# Mutating a minibinder against a DUF302 protein

The target was a DUF302 domain-containing protein from Thermoanaerobacterium, and the sequence used may represent a single domain of it.

Target sequence: MGLDITKEVAYSFAEAVEKVKEALKGVGFGILVEIDMKDTIKKKIGKDMMNYVILGACNPTYAYEVLNIDPEVGLLLPCNVIVYEKSDGSVVVSAIDPLKALPSNDEKLSKIAEEVADKLKKAIDVL

Its site comprised a strand running from I31 to D36, the following helical stretch from M37 to I45, and a largely nonpolar patch around L67, G74, L77 and P78. The binder was a 94-residue minibinder that initially had no reliably predicted position on the target.

Starting binder: GVPEADILDVDGIRMIDENGNYLTRRDYNNDPDVRVLMDMLQARFGMTRRQIRRFRPRVRRHFRDNWYFLQGLQLALTVLEFVAYAADDDADDD

Structure prediction before any mutation:
Amino acid sequence: MGLDITKEVAYSFAEAVEKVKEALKGVGFGILVEIDMKDTIKKKIGKDMMNYVILGACNPTYAYEVLNIDPEVGLLLPCNVIVYEKSDGSVVVSAIDPLKALPSNDEKLSKIAEEVADKLKKAIDVL
Amino acid sequence: GVPEADILDVDGIRMIDENGNYLTRRDYNNDPDVRVLMDMLQARFGMTRRQIRRFRPRVRRHFRDNWYFLQGLQLALTVLEFVAYAADDDADDD
Repeated sequence: MGLDITKEVAYSFAEAVEKVKEALKGVGFGILVEIDMKDTIKKKIGKDMMNYVILGACNPTYAYEVLNIDPEVGLLLPCNVIVYEKSDGSVVVSAIDPLKALPSNDEKLSKIAEEVADKLKKAIDVL
Repeated sequence: GVPEADILDVDGIRMIDENGNYLTRRDYNNDPDVRVLMDMLQARFGMTRRQIRRFRPRVRRHFRDNWYFLQGLQLALTVLEFVAYAADDDADDD
């Protein structure tokens, strides 16, 4: 599987989180919410885990377009981008591939999903 | 720094405004929509499933014209519900 939306990066975990937010902003995606899963899991069920953050990324123009074609696409919004630290200390950035998450074969939706995937890939490639 | 100490953080969840800034205590004090958003996020931790079902229509009503906060809140609530479900794996609430 050639998921070119996942990359191991040479940043520390904290640096990667900041760098990915900057890169996403550079392609028109703002972050709506940041979820520190390590903290959330510890607080909700008392368990430890690796450094792991979920970022809800959104481009309002693309969101408007897809919702006008198929309102059920809202179940896939915002686009998730994750940053996590592996046990060996390496840091991974991964973005959802909207082409694989798409609920239909509608040509307009597929074209928008390709544009979103290209922008997410460009953001991750600069990291 | 002191500005980071003012960042609103509910159990690891931080909401971010349209300019890319974390919401802060100053935002909470000065912006009624931020107060509603953060109070709803904080109130979630004490609710039963039945209370959550009643809570979601109030969320939609308050943020009907502020879709940005609605989308962020929906993701946060989805993650919290998933985590709570995993913790209660042995319980049958049917």

All structures and binding effects here came from computation, and experiments might show something different. Each trial was compared with the parent, meaning the best design up to that point, and mutations always refer to the binder.

## 1. F45A

F45A shortened a side chain in helix 2, whose contacts were unknown because the parent could not be placed. The variant was predicted to be affinity-enhancing and became the parent. The binder now took up a defined position, with the backbone of A45 hydrogen-bonded to target K44. The phenyl ring may have obstructed that approach.

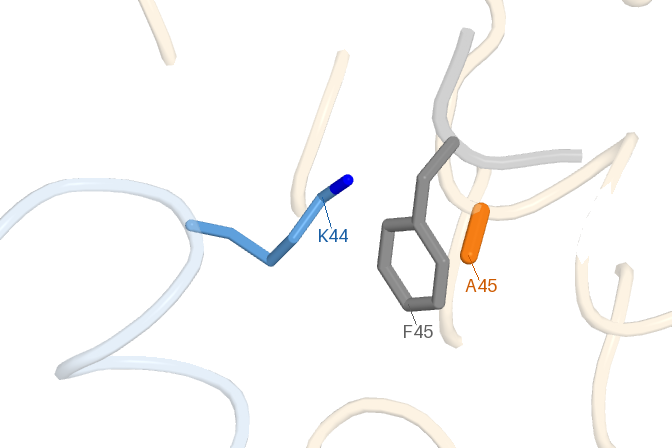
F45A beside target K44, with the old side chain gray, the new one orange and target residues blue. Throughout, dashed lines are the polar contacts of just the one model drawn; the text counts only contacts that most of the models share.

## 2. Q71F

Binder Q71, in helix 4, lay against target L32 and L77. With phenylalanine there, predicted binding appeared enhanced, and the mutation was kept. F71 rested on target L67, G74 and L77, while binder W67 reached target L32 and binder Q74 hydrogen-bonded to the backbone of target L77. An aromatic ring probably suited this greasy patch better than a polar amide.

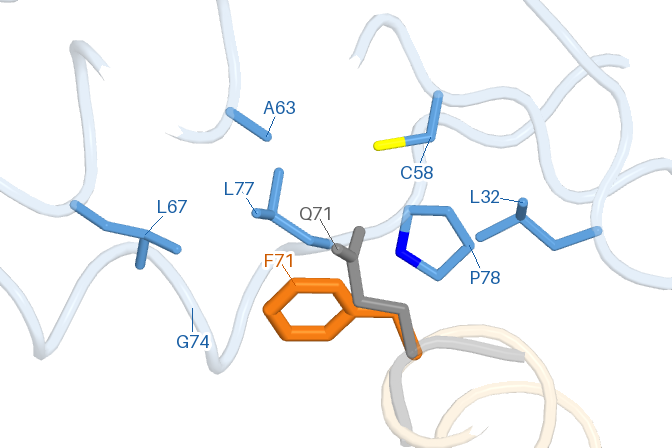
Q71F among target residues including L32, L67, G74, L77 and P78.

## 3. I16T, G46Y and L75S

Binder I16, in strand 1, contacted target I31, L32 and V33 and paired with the L32 backbone. Binder G46, in helix 2, grazed target K44, and binder L75, in helix 4, covered target V33 and P78. Together the mutations made the modelled binder far less sticky, and they were dropped. No reliable placement remained. Exchanging hydrophobic interface residues for small polar ones was a likely cause, although no single mutation could be blamed.

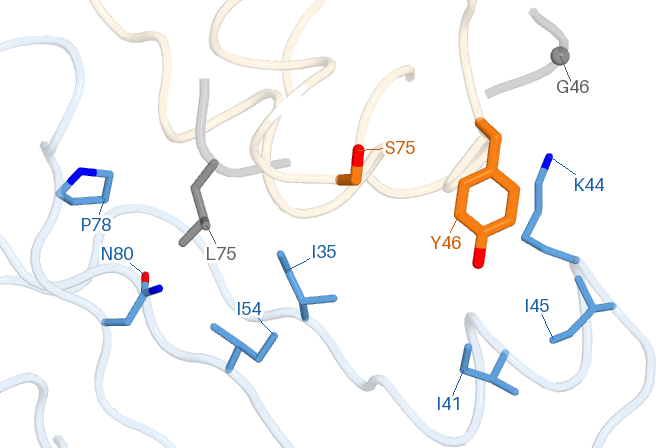
L75S and G46Y laid onto the parent's pose, with target residues including K44, I54, P78 and N80.

## 4. I13M

Binder I13, in strand 1, sat against target I35. The methionine variant was predicted to be affinity-lowering, so isoleucine stayed. M13 still met I35, leaving no obvious lost contact. Perhaps the β-branched isoleucine supported the strand better than flexible methionine did.

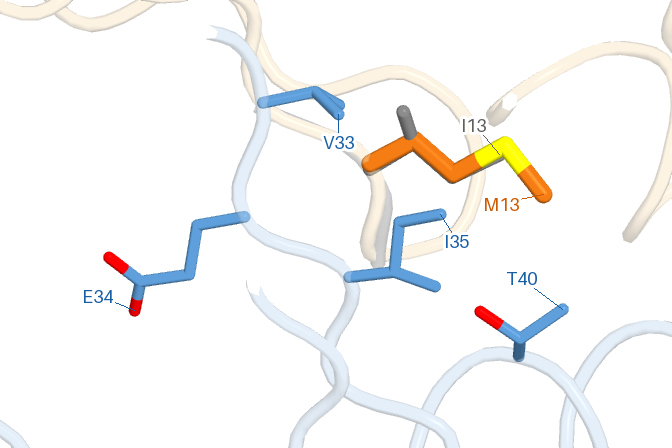
I13M with target V33, E34, I35 and T40.

## 5. Y68H

Binder Y68, in helix 4, leaned on target L32. In the presence of Y68H, computed binding appeared stronger, and histidine was carried forward. H68 leaned on the same leucine. The smaller ring may have fitted more comfortably, but the contacts did not explain the gain.

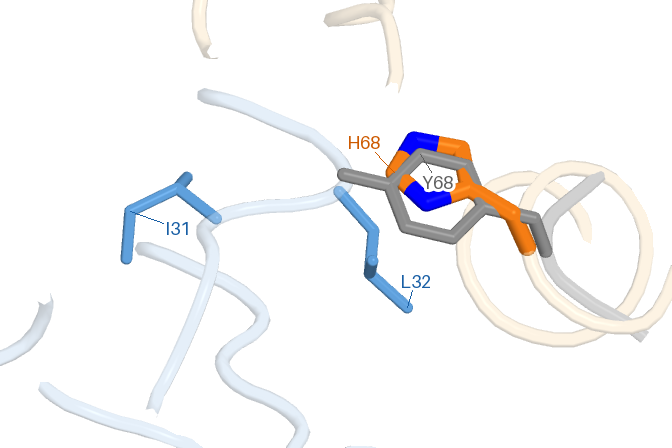
Y68H beside target I31 and L32.

## 6. W67L

In this parent, W67 of helix 4 lay on target C58 and P60. Leucine left the modelled binder about as sticky as before, and the parent was retained. The new side chain only brushed target L67, suggesting that the tryptophan's packing had offered little net benefit.

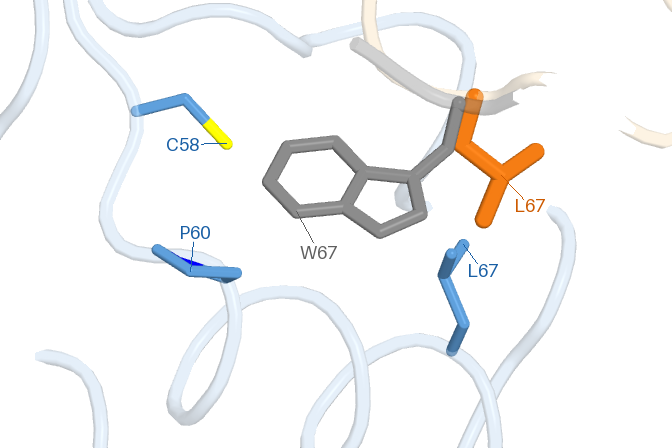
W67L with target C58, P60 and L67.

## 7. H62R

Binder H62, in helix 3, had no persistent partner on the target. Variant H62R was predicted to raise affinity and became the parent. Arginine found no lasting partner either, so direct contacts could not account for the improvement.

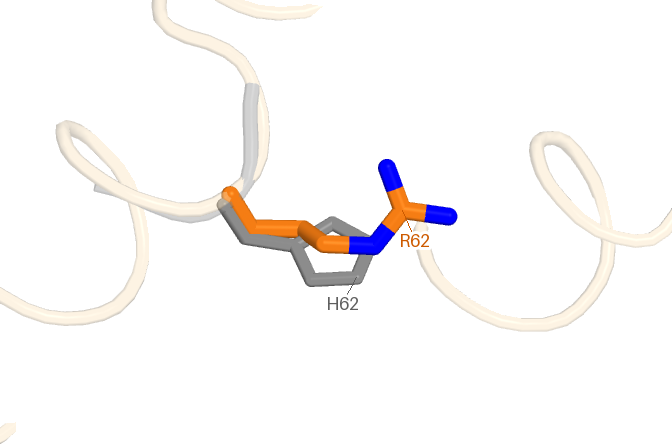
H62R, with no target residue near enough to be drawn.

## 8. G46R

By now, binder G46 in helix 2 made no consistent contact with the target. With arginine in its place, predicted binding was enhanced, and the mutation was kept. R46 only skimmed target K44, hardly a favorable partner for another positive charge. Replacing glycine may instead have steadied the helix.

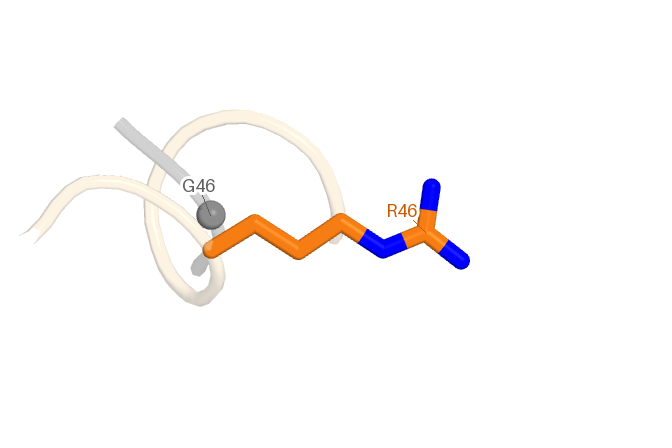
G46R, with no target residue within drawing distance.

## 9. D88G

Binder D88 sat late in helix 4, with no regular target contact. Glycine rendered the binder neither more nor less sticky in the prediction and was not adopted. G88 was equally unengaged, consistent with a position outside the interface.

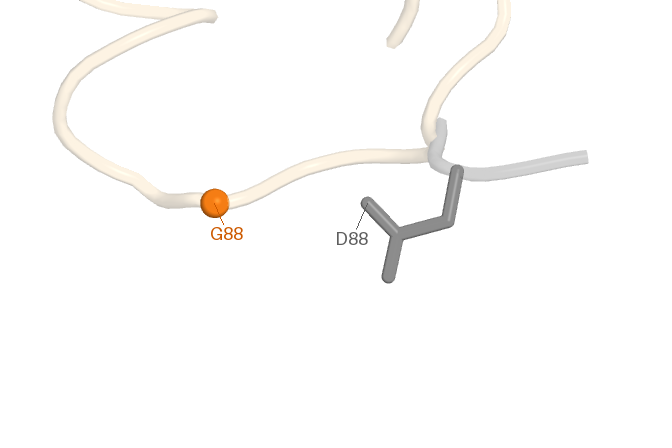
D88G, with the old binder laid onto the new pose and no target residue close enough to draw.

## 10. Q74A

From helix 4, binder Q74 hydrogen-bonded to the backbone of target G74 and L77. The alanine variant was predicted to be strongly affinity-lowering and was discarded. A74 held no stable contact, and binder F71 also lost its packing against target G74 and P78. The glutamine probably both satisfied exposed backbone groups and helped to seat the neighboring ring.

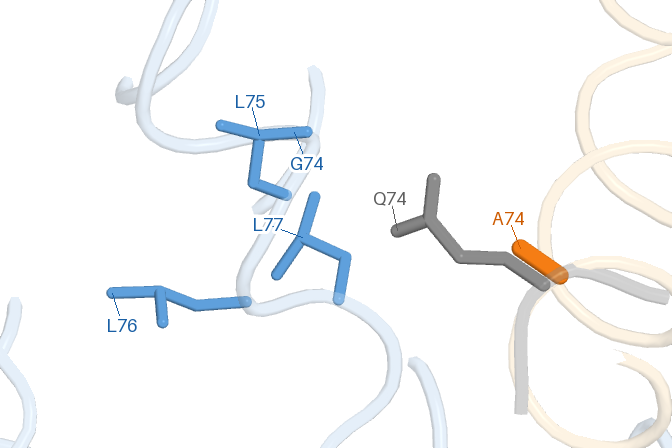
Q74A with target G74, L75, L76 and L77.

## 11. F71M

Binder F71, in helix 4, spanned target L67, G74, L77 and P78. In the presence of F71M, modelled binding appeared greatly diminished, so phenylalanine stayed. Methionine retained only L77, and binder W67 shifted from target Y64 and L67 to C58 and P60. Since glutamine had also been inferior here, the patch seemed to favor a broad, rigid ring over a flexible chain, whether polar or not.

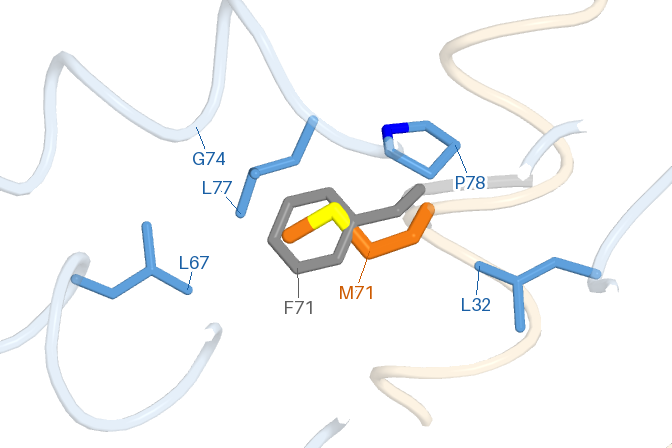
F71M among target L32, L67, G74, L77 and P78.

## 12. V83L

Binder V83, in helix 4, rested against target K44. Leucine left predicted stickiness essentially unchanged, and valine was retained. L83 reached target T40 and I41 as well as K44. The extra packing may have been offset by the cost of ordering a longer side chain.

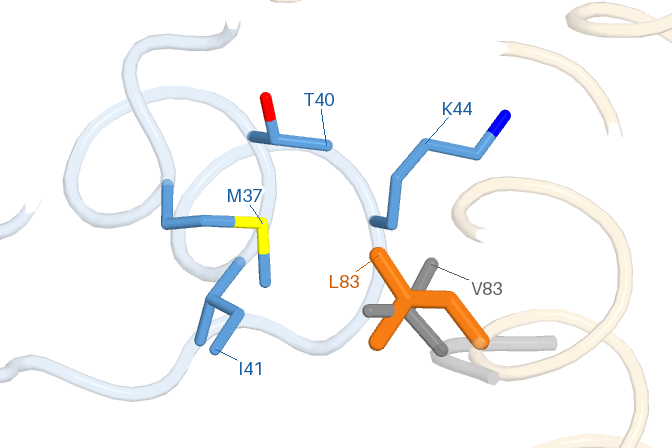
V83L with target M37, T40, I41 and K44.

## 13. I13F

I13F put a ring in strand 1, where binder I13 met target I35. This variant was predicted to lower affinity sharply and was set aside. F13 touched both I35 and target T40, so wider contact had not meant a better fit. Taken with I13M, the result suggested a preference for isoleucine's compact, branched shape.

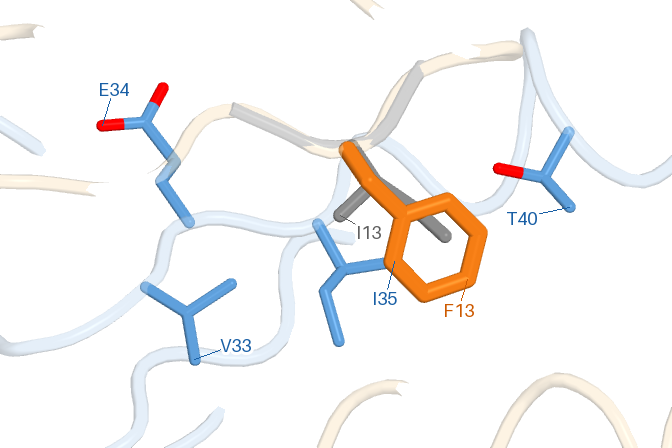
I13F with target V33, E34, I35 and T40.

## 14. R44A, W67L and A86L

Binder R44 in helix 2 and A86 in helix 4 had no lasting target contacts, while binder W67 lay on target Y64 and L67. With all three mutations, computed binding appeared enhanced, and the set was carried forward. Binder L86 reached target I45, A44 remained unengaged, and the leucine at 67 just grazed target L67. Elsewhere, binder L75 lost contact with target N80. The hydrophobic pairing with I45 was a plausible contributor, as W67L alone had been neutral in an earlier parent, but neither A86L nor R44A was tested separately.

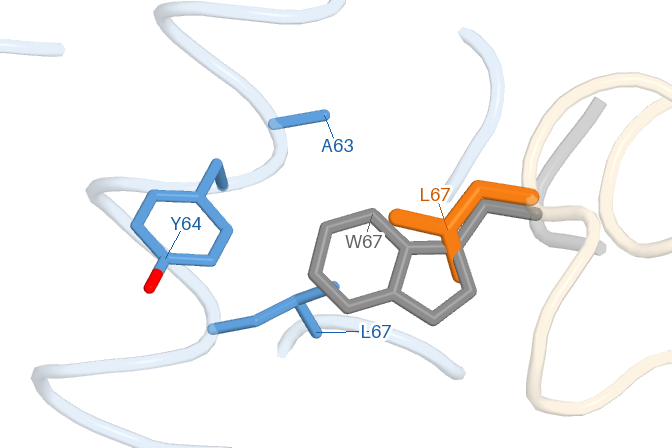
W67L with target A63, Y64 and L67.

## 15. G12W

Binder G12, in the loop before strand 1, used its main chain to hydrogen-bond with target D39 and the backbone of target D36. Tryptophan rendered the modelled binder less sticky and was not kept. W12 preserved the D36 bond but packed against D39 instead of bonding to it. Binder D11 gained packing and a salt bridge with target K43, and binder D9 no longer sat near the like-charged D39. Losing the hydrogen bond, or glycine's backbone freedom, apparently outweighed those benefits.

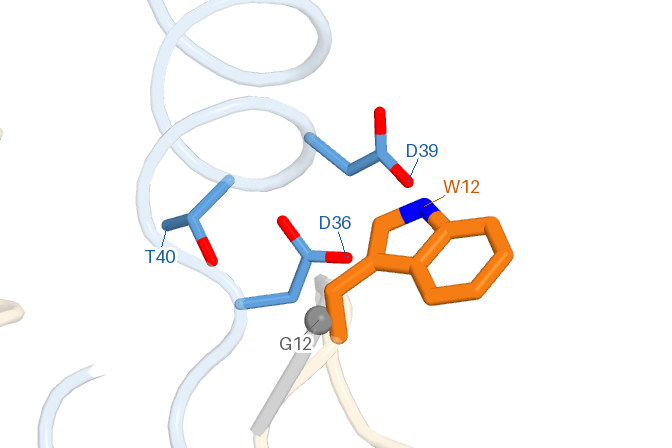
G12W beside target D36, D39 and T40.

## 16. G72A

Binder G72, in helix 4, lightly touched target L32 and V33. Variant G72A was predicted to be affinity-preserving, and the parent stood. Alanine packed against both residues, and binder L75 gained contact with target I54. There seemed to be room for a methyl group, but little reward for adding it.

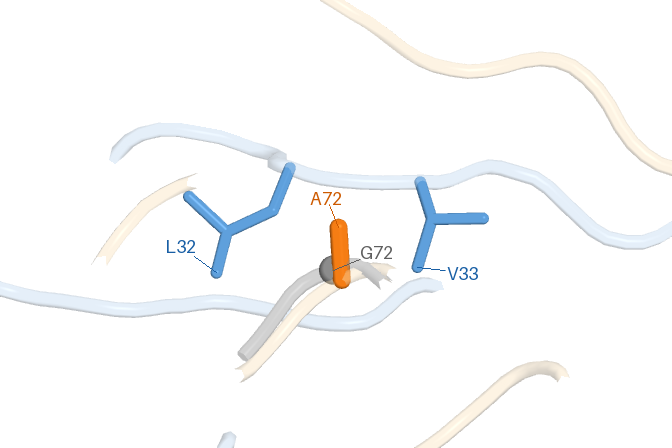
G72A beside target L32 and V33.

## The best design and what the target favored

The best design came from trial 14 and carried R44A, F45A, G46R, H62R, W67L, Y68H, Q71F and A86L. It was predicted to bind far better than the start, with a confidently modelled interface.

Final binder: GVPEADILDVDGIRMIDENGNYLTRRDYNNDPDVRVLMDMLQAAARMTRRQIRRFRPRVRRRFRDNLHFLFGLQLALTVLEFVAYLADDDADDD

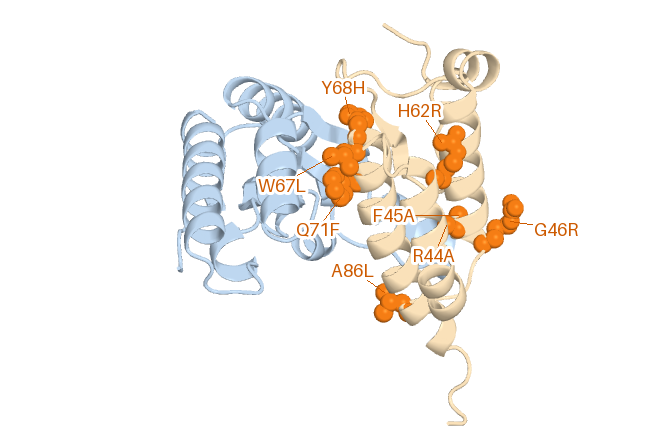
The final complex, with the target pale blue, the binder pale orange and side chains that differ from the start as orange spheres.

The predictions favored a binder that paired backbone to backbone with the target's L32–D36 strand, through binder G12, R14 and I16. Glycine was preferred to tryptophan at 12, and isoleucine to methionine or phenylalanine at 13. Alongside, helix 4 did best with an aromatic ring at 71 over the nonpolar patch and a glutamine at 74 bonding to the target backbone. Smaller residues were favored at binder positions 45 and 68, namely alanine and histidine.

Hydrophobic binder residues L75, V79, F82, V83 and L86 extended the modelled interface from target V33 and P78 across M37 to I45, although their individual importance was less well established. The predictions argued against removing the ring at 71 or the amide at 74, adding bulk at 12 or 13 and, more tentatively, making 16 and 75 polar. They also gave no reason to enlarge a side chain simply to touch more of the target.